# Shaping a minibinder for enzyme I of the bacterial phosphotransferase system

A tyrosine stands out from a glutamate-rich helix near the start of this target, beside a short strand and a loop. The protein is enzyme I of the bacterial PEP-protein phosphotransferase system, and the sequence may represent just one domain.

Target sequence: MRIMFPMIISVEEVRALRKEIEIYKQELRDEGKAFDESIEIGVMVETPAAATIARHLAKEVDFFSIGTNDLTQYTLAVDRGNDMISHLYQPMSPSVLNLIKQVIDASHAEGKWTGMCGELAGDERATLLLLGMGLDEFSMSAISIPRIKKIIRNTNFEDAKVLAEQALAQPTTDELMTLVNKFIEEKTIC

Starting binder, 92 residues: MEEELSLEEKLKLAIRLALRLFRYVKRSNWDTLDAIIEVGDDVSLEFRFYYDPETGKVRAKIEAKVGDEDLPSYYEVDVDDDKEILKELLSQ

Nothing here is measured: the structures are predicted, and every statement about binding comes from evaluating those models.

The binder initially lays its first helix against the target helix bearing Tyr24, and pairs its first strand with the target's Arg2 and Met4. Every swap is made in the binder, and each design is compared with the current lead, the best design so far.

## Design 1: Leu17Thr

Leu17Thr is predicted to bind more weakly than the starting design. The leucine lies against the target's Ile3, Ile21 and Tyr24, while the threonine variant has no reliably modelled pose. A short, polar side chain probably fills this hydrophobic patch poorly.

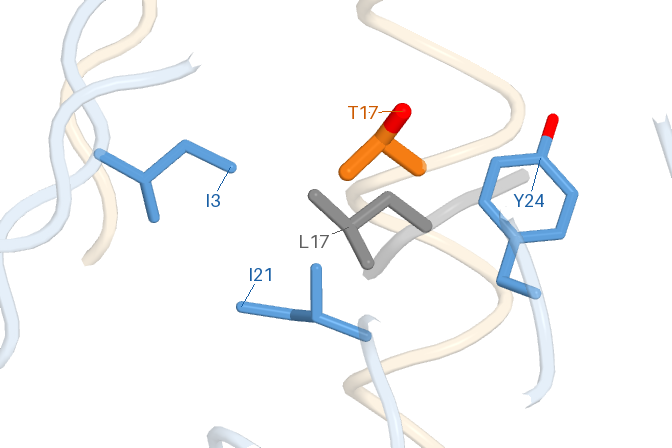
Leu17Thr beside target Ile3, Ile21 and Tyr24, with the old side chain gray, the new one orange and target residues blue. Only one of the repeated predictions is pictured each time, with dashes for its possible hydrogen bonds; some don't hold up in repeat predictions, and the text doesn't count them.

## Design 2: Glu2Tyr + Glu38Asp

With Glu2Tyr + Glu38Asp, predicted affinity rises sharply, making this the current lead. Binder Glu2 has no steady partner, whereas tyrosine rests on the target's Met1, Phe35 and Asp36. Asp38 keeps the backbone hydrogen bond to target Arg2 but loses the glutamate's packing and salt bridge. The added aromatic surface may help, but neither swap is tested alone.

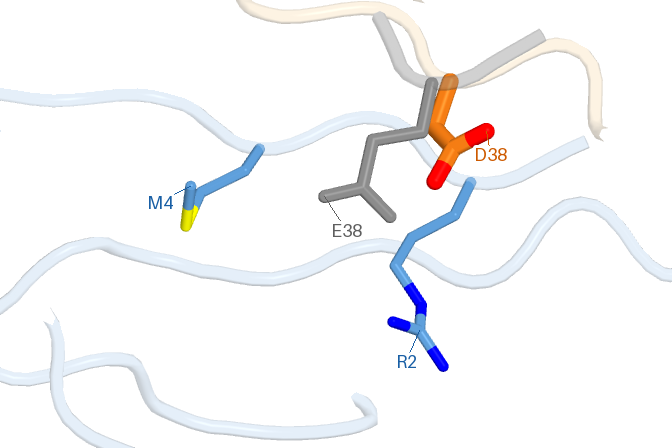
Glu38Asp with target Arg2 and Met4.

## Design 3: Tyr24Phe

Tyr24Phe is predicted to bind more tightly and becomes the current lead. In the preceding model, the binder's tyrosine touches only target Glu20; phenylalanine also reaches Ala16 and Leu17. Without its hydroxyl, the ring seems better suited to this largely nonpolar surface.

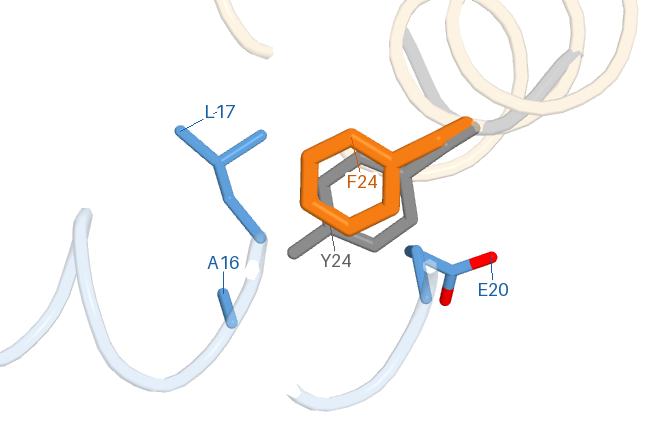
Tyr24Phe with target Ala16, Leu17 and Glu20.

## Design 4: Glu8Ala

Glu8Ala leaves predicted affinity about the same and is not kept. Neither side chain makes a lasting contact with the target, so this helix position appears to contribute little.

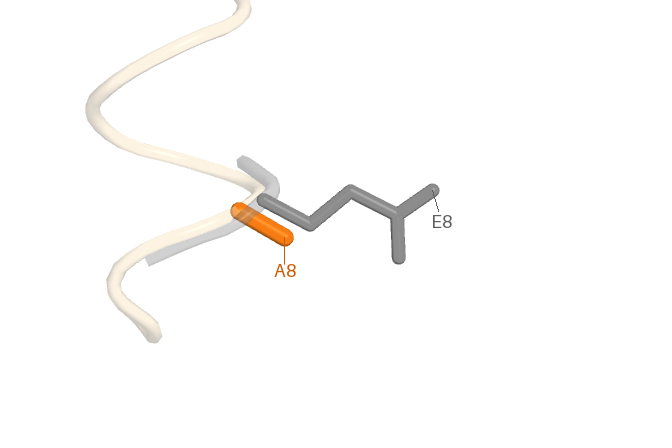
Glu8Ala, with no target residue close enough to draw.

## Design 5: Leu13Ser

Predicted binding is much weaker with Leu13Ser. The leucine nestles against target Leu28 and Phe35, while its backbone hydrogen-bonds to target Tyr24. Serine only grazes this region, the pose shifts, and binder Arg16 loses its salt bridge to target Glu27. The leucine's bulk probably anchors this end of the helix.

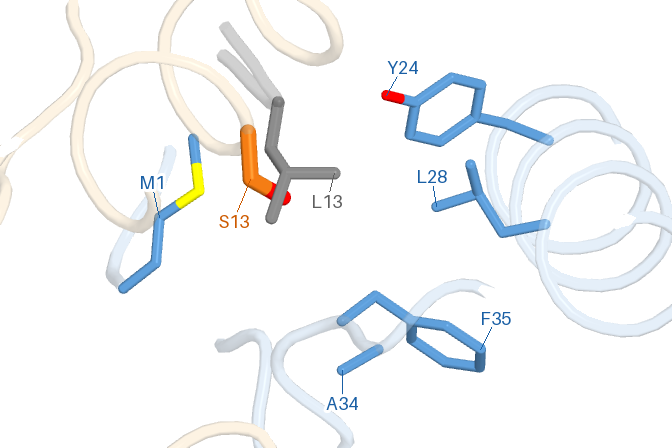
Leu13Ser with target Met1, Tyr24, Leu28, Ala34 and Phe35.

## Design 6: Ala14Gln + Ala35Gly

Ala14Gln + Ala35Gly comes out far behind in the prediction. Glutamine presses on target Met1, which the alanine only brushes, while glycine gives up Ala35's contact with target Phe5. Crowding at the helix or a more flexible strand could be responsible; the pair cannot be separated.

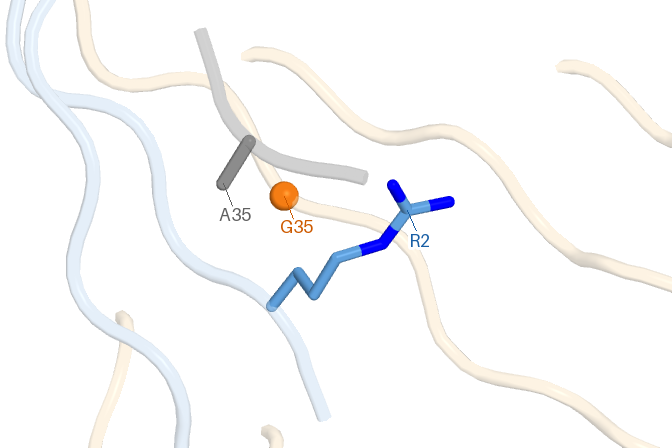
Ala35Gly near target Arg2, with the old binder overlaid on the new pose.

## Design 7: Ile37Glu

Predicted affinity falls steeply with Ile37Glu. The isoleucine sits against target Met1 and Ile3. Glutamate retains Met1 but loses Ile3 and brings its negative charge close to target Asp36, and the pose shifts. Lost hydrophobic contact and repulsion plausibly both contribute.

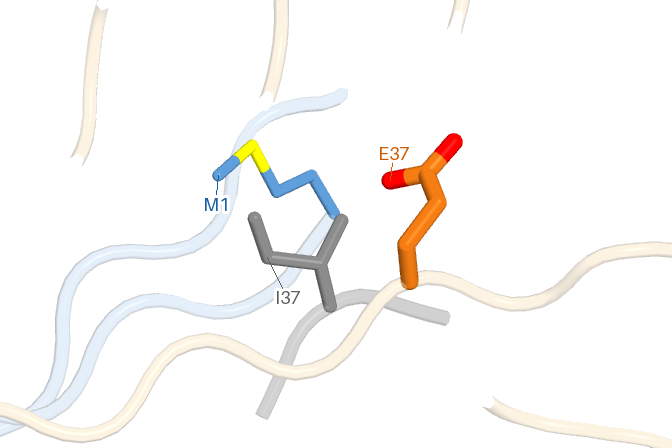
Ile37Glu near target Met1, with the old binder overlaid on the new pose.

## Design 8: Leu21Tyr

For Leu21Tyr, predicted affinity is lower. Leucine contacts target Phe5; tyrosine instead leans on target Pro6 and hydrogen-bonds to its backbone, with the binder in a different pose. The larger side chain may not fit the original arrangement.

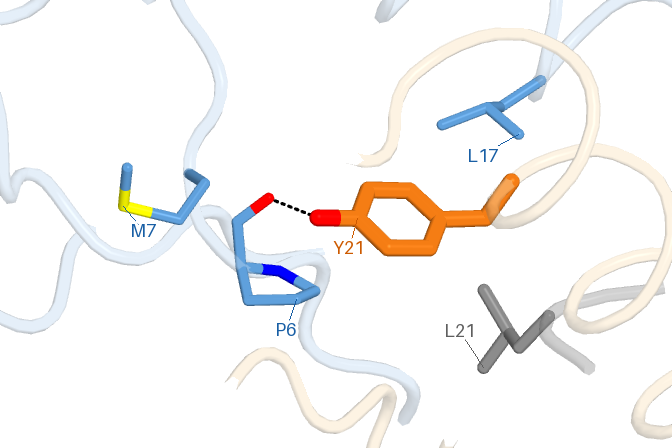
Leu21Tyr with target Pro6, Met7 and Leu17, the old binder overlaid on the new pose.

## Design 9: Phe24Trp

Phe24Trp is predicted to bind more weakly. Tryptophan meets the same target residues, Ala16, Leu17 and Glu20, but binder Trp30 parts from target Leu17, and binder Leu33 from target Phe5. The bigger ring may disturb neighbouring packing.

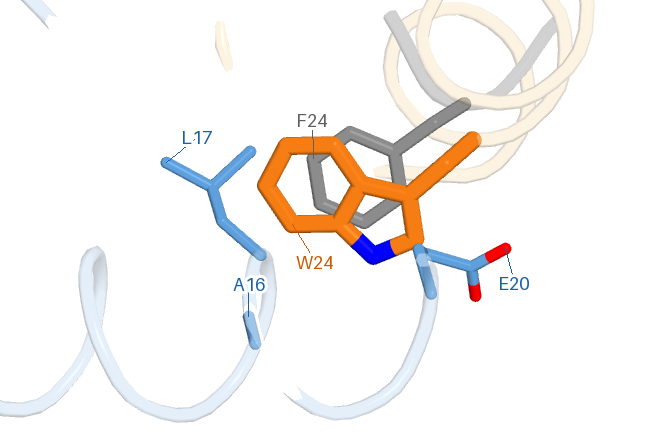
Phe24Trp with target Ala16, Leu17 and Glu20.

## Design 10: Phe22Tyr

Predicted binding is essentially unchanged by Phe22Tyr, and the current lead stands. Neither ring engages the target steadily, which probably explains why the added hydroxyl matters so little here.

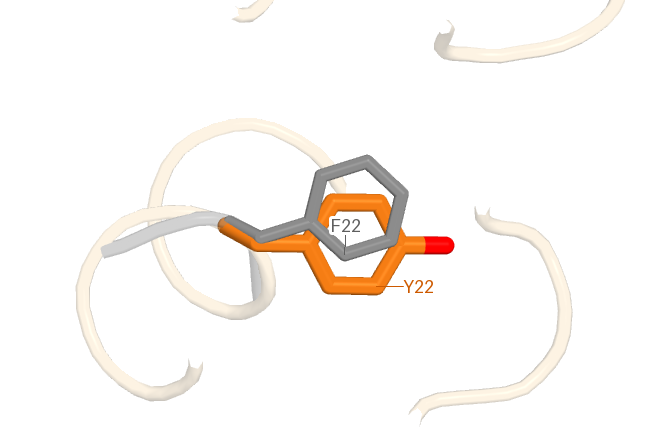
Phe22Tyr, with no target residue within drawing range.

## Design 11: Phe24Thr

Phe24Thr lowers predicted affinity. Threonine still touches target Leu17 but no longer reaches Ala16 or Glu20. Taken with the tyrosine and tryptophan variants, this suggests that the position suits a nonpolar ring of moderate size.

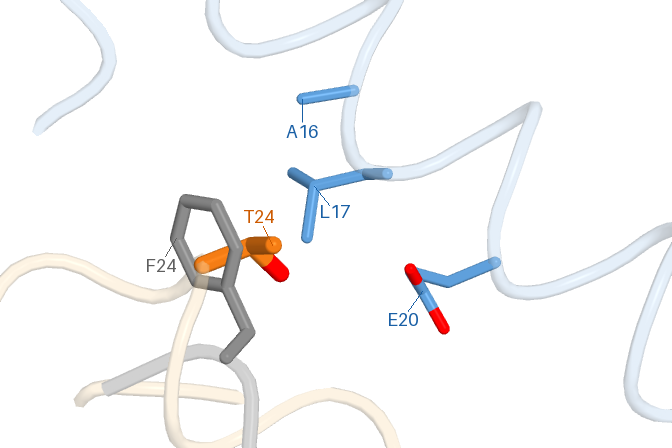
Phe24Thr with target Ala16, Leu17 and Glu20, the old binder overlaid on the new pose.

## Design 12: Leu5Gln

Leu5Gln comes out behind in the prediction. Packing against target Ala34 gives way to a hydrogen bond with its backbone, and binder Tyr2 loses touch with target Met1. On an exposed loop, where water competes, that bond may not repay the lost nonpolar contact.

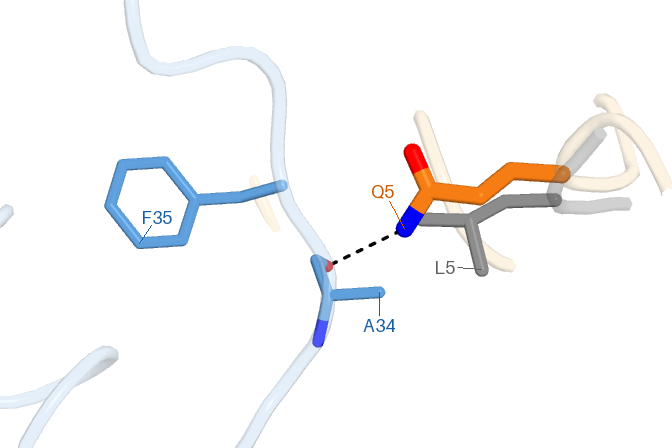
Leu5Gln with target Ala34 and Phe35.

## Design 13: Arg20Asn + Phe24Val

Predicted affinity is far lower for Arg20Asn + Phe24Val. Arginine lies along target Glu20, Ile23 and Tyr24 and forms salt bridges with Glu20 and Glu27; asparagine scarcely reaches that surface. Valine keeps only target Ala16. Both swaps reduce coverage of the target helix, and their shares of the loss are unknown.

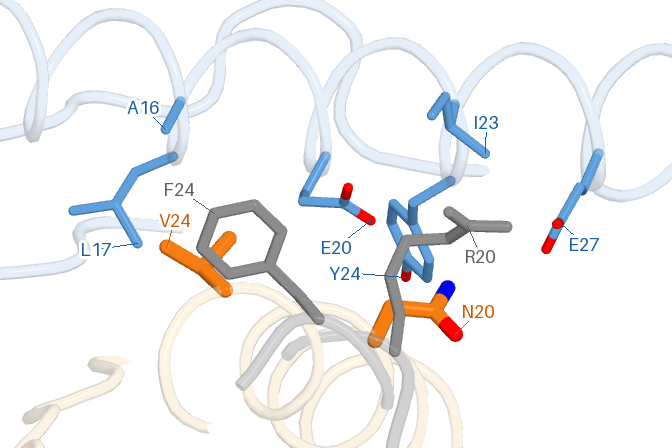
Arg20Asn + Phe24Val with target Ala16, Leu17, Glu20, Ile23, Tyr24 and Glu27.

## Design 14: Arg27Leu

Arg27Leu is predicted to bind much more weakly. The arginine's salt bridge with target Glu20 disappears, leucine finds no stable partner, and binder Trp30 loses target Glu13 and Leu17. Binder Lys26 picks up a salt bridge with target Glu13, apparently without compensating. The arginine may hold this loop against the acidic surface.

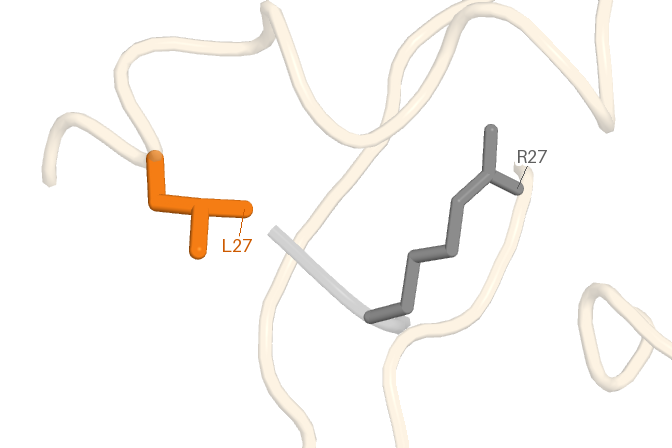
Arg27Leu, with the old binder overlaid on the new pose and no target residue near enough to draw.

## Design 15: Arg20Tyr

With Arg20Tyr, predicted affinity holds about level, so arginine stays. Tyrosine gives up the salt bridges but still lies against target Ile23 and Tyr24, and it both contacts and hydrogen-bonds to Glu27. Reach and a hydrogen-bond donor seem able to stand in for charge here.

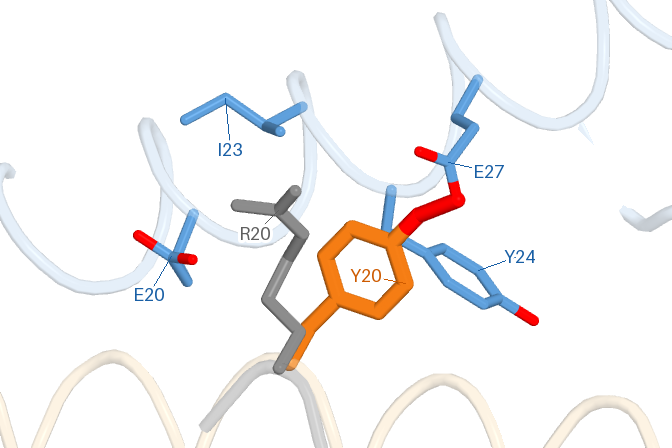
Arg20Tyr with target Glu20, Ile23, Tyr24 and Glu27.

## Design 16: Ile37Asp + Asp38Tyr

Predicted binding becomes far weaker with Ile37Asp + Asp38Tyr. Aspartate loses the isoleucine's contacts with target Met1 and Ile3, while tyrosine merely skims target Arg2, without the backbone hydrogen bond. The result echoes Ile37Glu, although either swap could contribute.

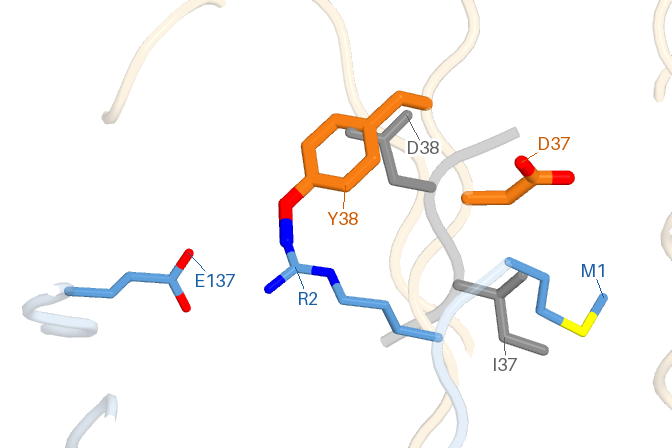
Ile37Asp + Asp38Tyr with target Met1, Arg2 and Glu137, the old binder overlaid on the new pose.

## Design 17: Arg16Asp + Phe24Asn

Arg16Asp + Phe24Asn brings a large fall in predicted affinity. Arginine rests on target Tyr24 and Leu28 and pairs with Glu27 and Glu31; aspartate only brushes Leu28. Asparagine retains just target Glu20. Reversing a charge beside glutamates and removing a nonpolar ring are both likely costs, but their effects are not separated.

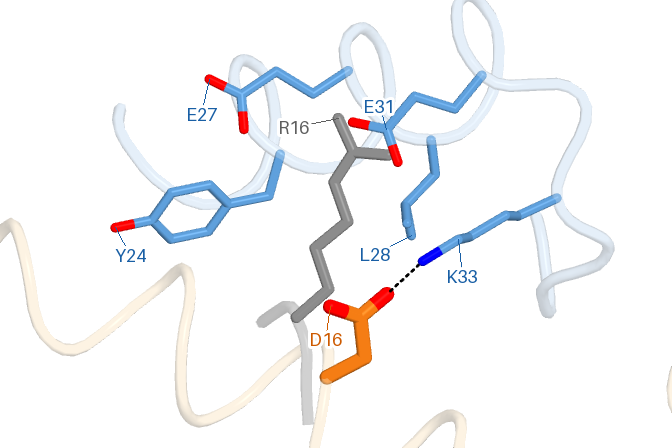
Arg16Asp with target Tyr24, Glu27, Leu28, Glu31 and Lys33.

## Design 18: Met1Ser

Met1Ser comes out ahead in the prediction and is kept. Methionine has no steady contact, and serine only grazes target Ala34, so local contacts do not explain the gain. The pose shifts: binder Leu17 regains target Ile3, and binder Arg27 leaves target Glu20 and hydrogen-bonds to the backbone of target Met7.

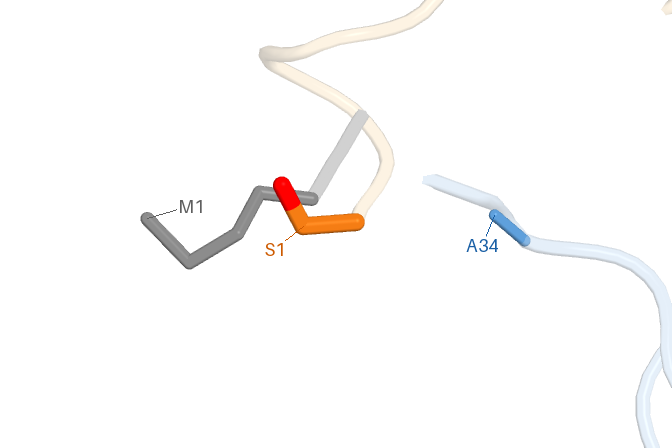
Met1Ser near target Ala34.

## What the predictions favor

The best design overall carries Met1Ser + Glu2Tyr + Tyr24Phe + Glu38Asp. It is predicted to bind far more tightly than the start, with a confidently modelled interface.

Final binder: SYEELSLEEKLKLAIRLALRLFRFVKRSNWDTLDAIIDVGDDVSLEFRFYYDPETGKVRAKIEAKVGDEDLPSYYEVDVDDDKEILKELLSQ

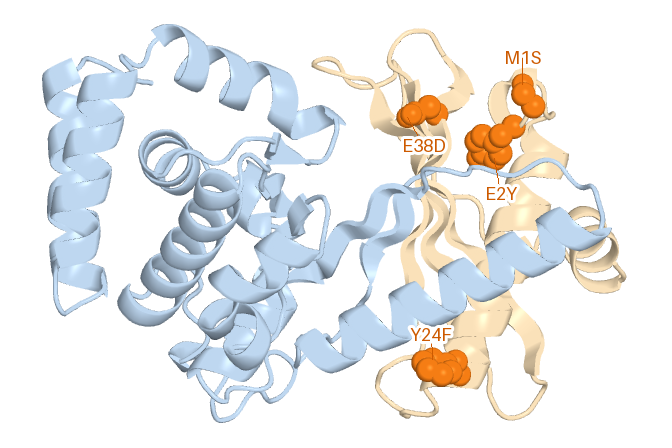
The final complex, with the target pale blue, the binder pale orange and side chains that differ from the start shown as orange spheres.

The predictions favor a hydrophobic face on the binder's helix. Leu13 covers target Leu28 and Phe35, Leu17 covers target Ile3 and Tyr24, and Phe24 spans target Ala16, Leu17 and Glu20. Leucine is also preferred to the alternatives tried at binder positions 5 and 21.

Alongside, they favor long side chains that complement the target's glutamates. Binder Arg16 pairs with Glu27 and Glu31, though it is never swapped alone. Binder position 20 accepts arginine or tyrosine, and position 27 prefers arginine, which finally pairs with target Glu13.

The binder's strand ends up in a shifted register, with the backbones of Asp34 and Ile36 bonded to target Met4 and Arg2, respectively. Binder Asp38 forms a salt bridge with target Arg2, and binder Tyr2 rests on target Phe35 and Asp36; these two are supported only as a pair.

The models argue against small polar residues at binder positions 13, 17 and 24, bulkier replacements at 21 and 24, leucine at 27, and an acid at 37, as tested in the earlier pose. A new hydrogen bond is no guarantee of higher predicted affinity when it displaces good hydrophobic packing.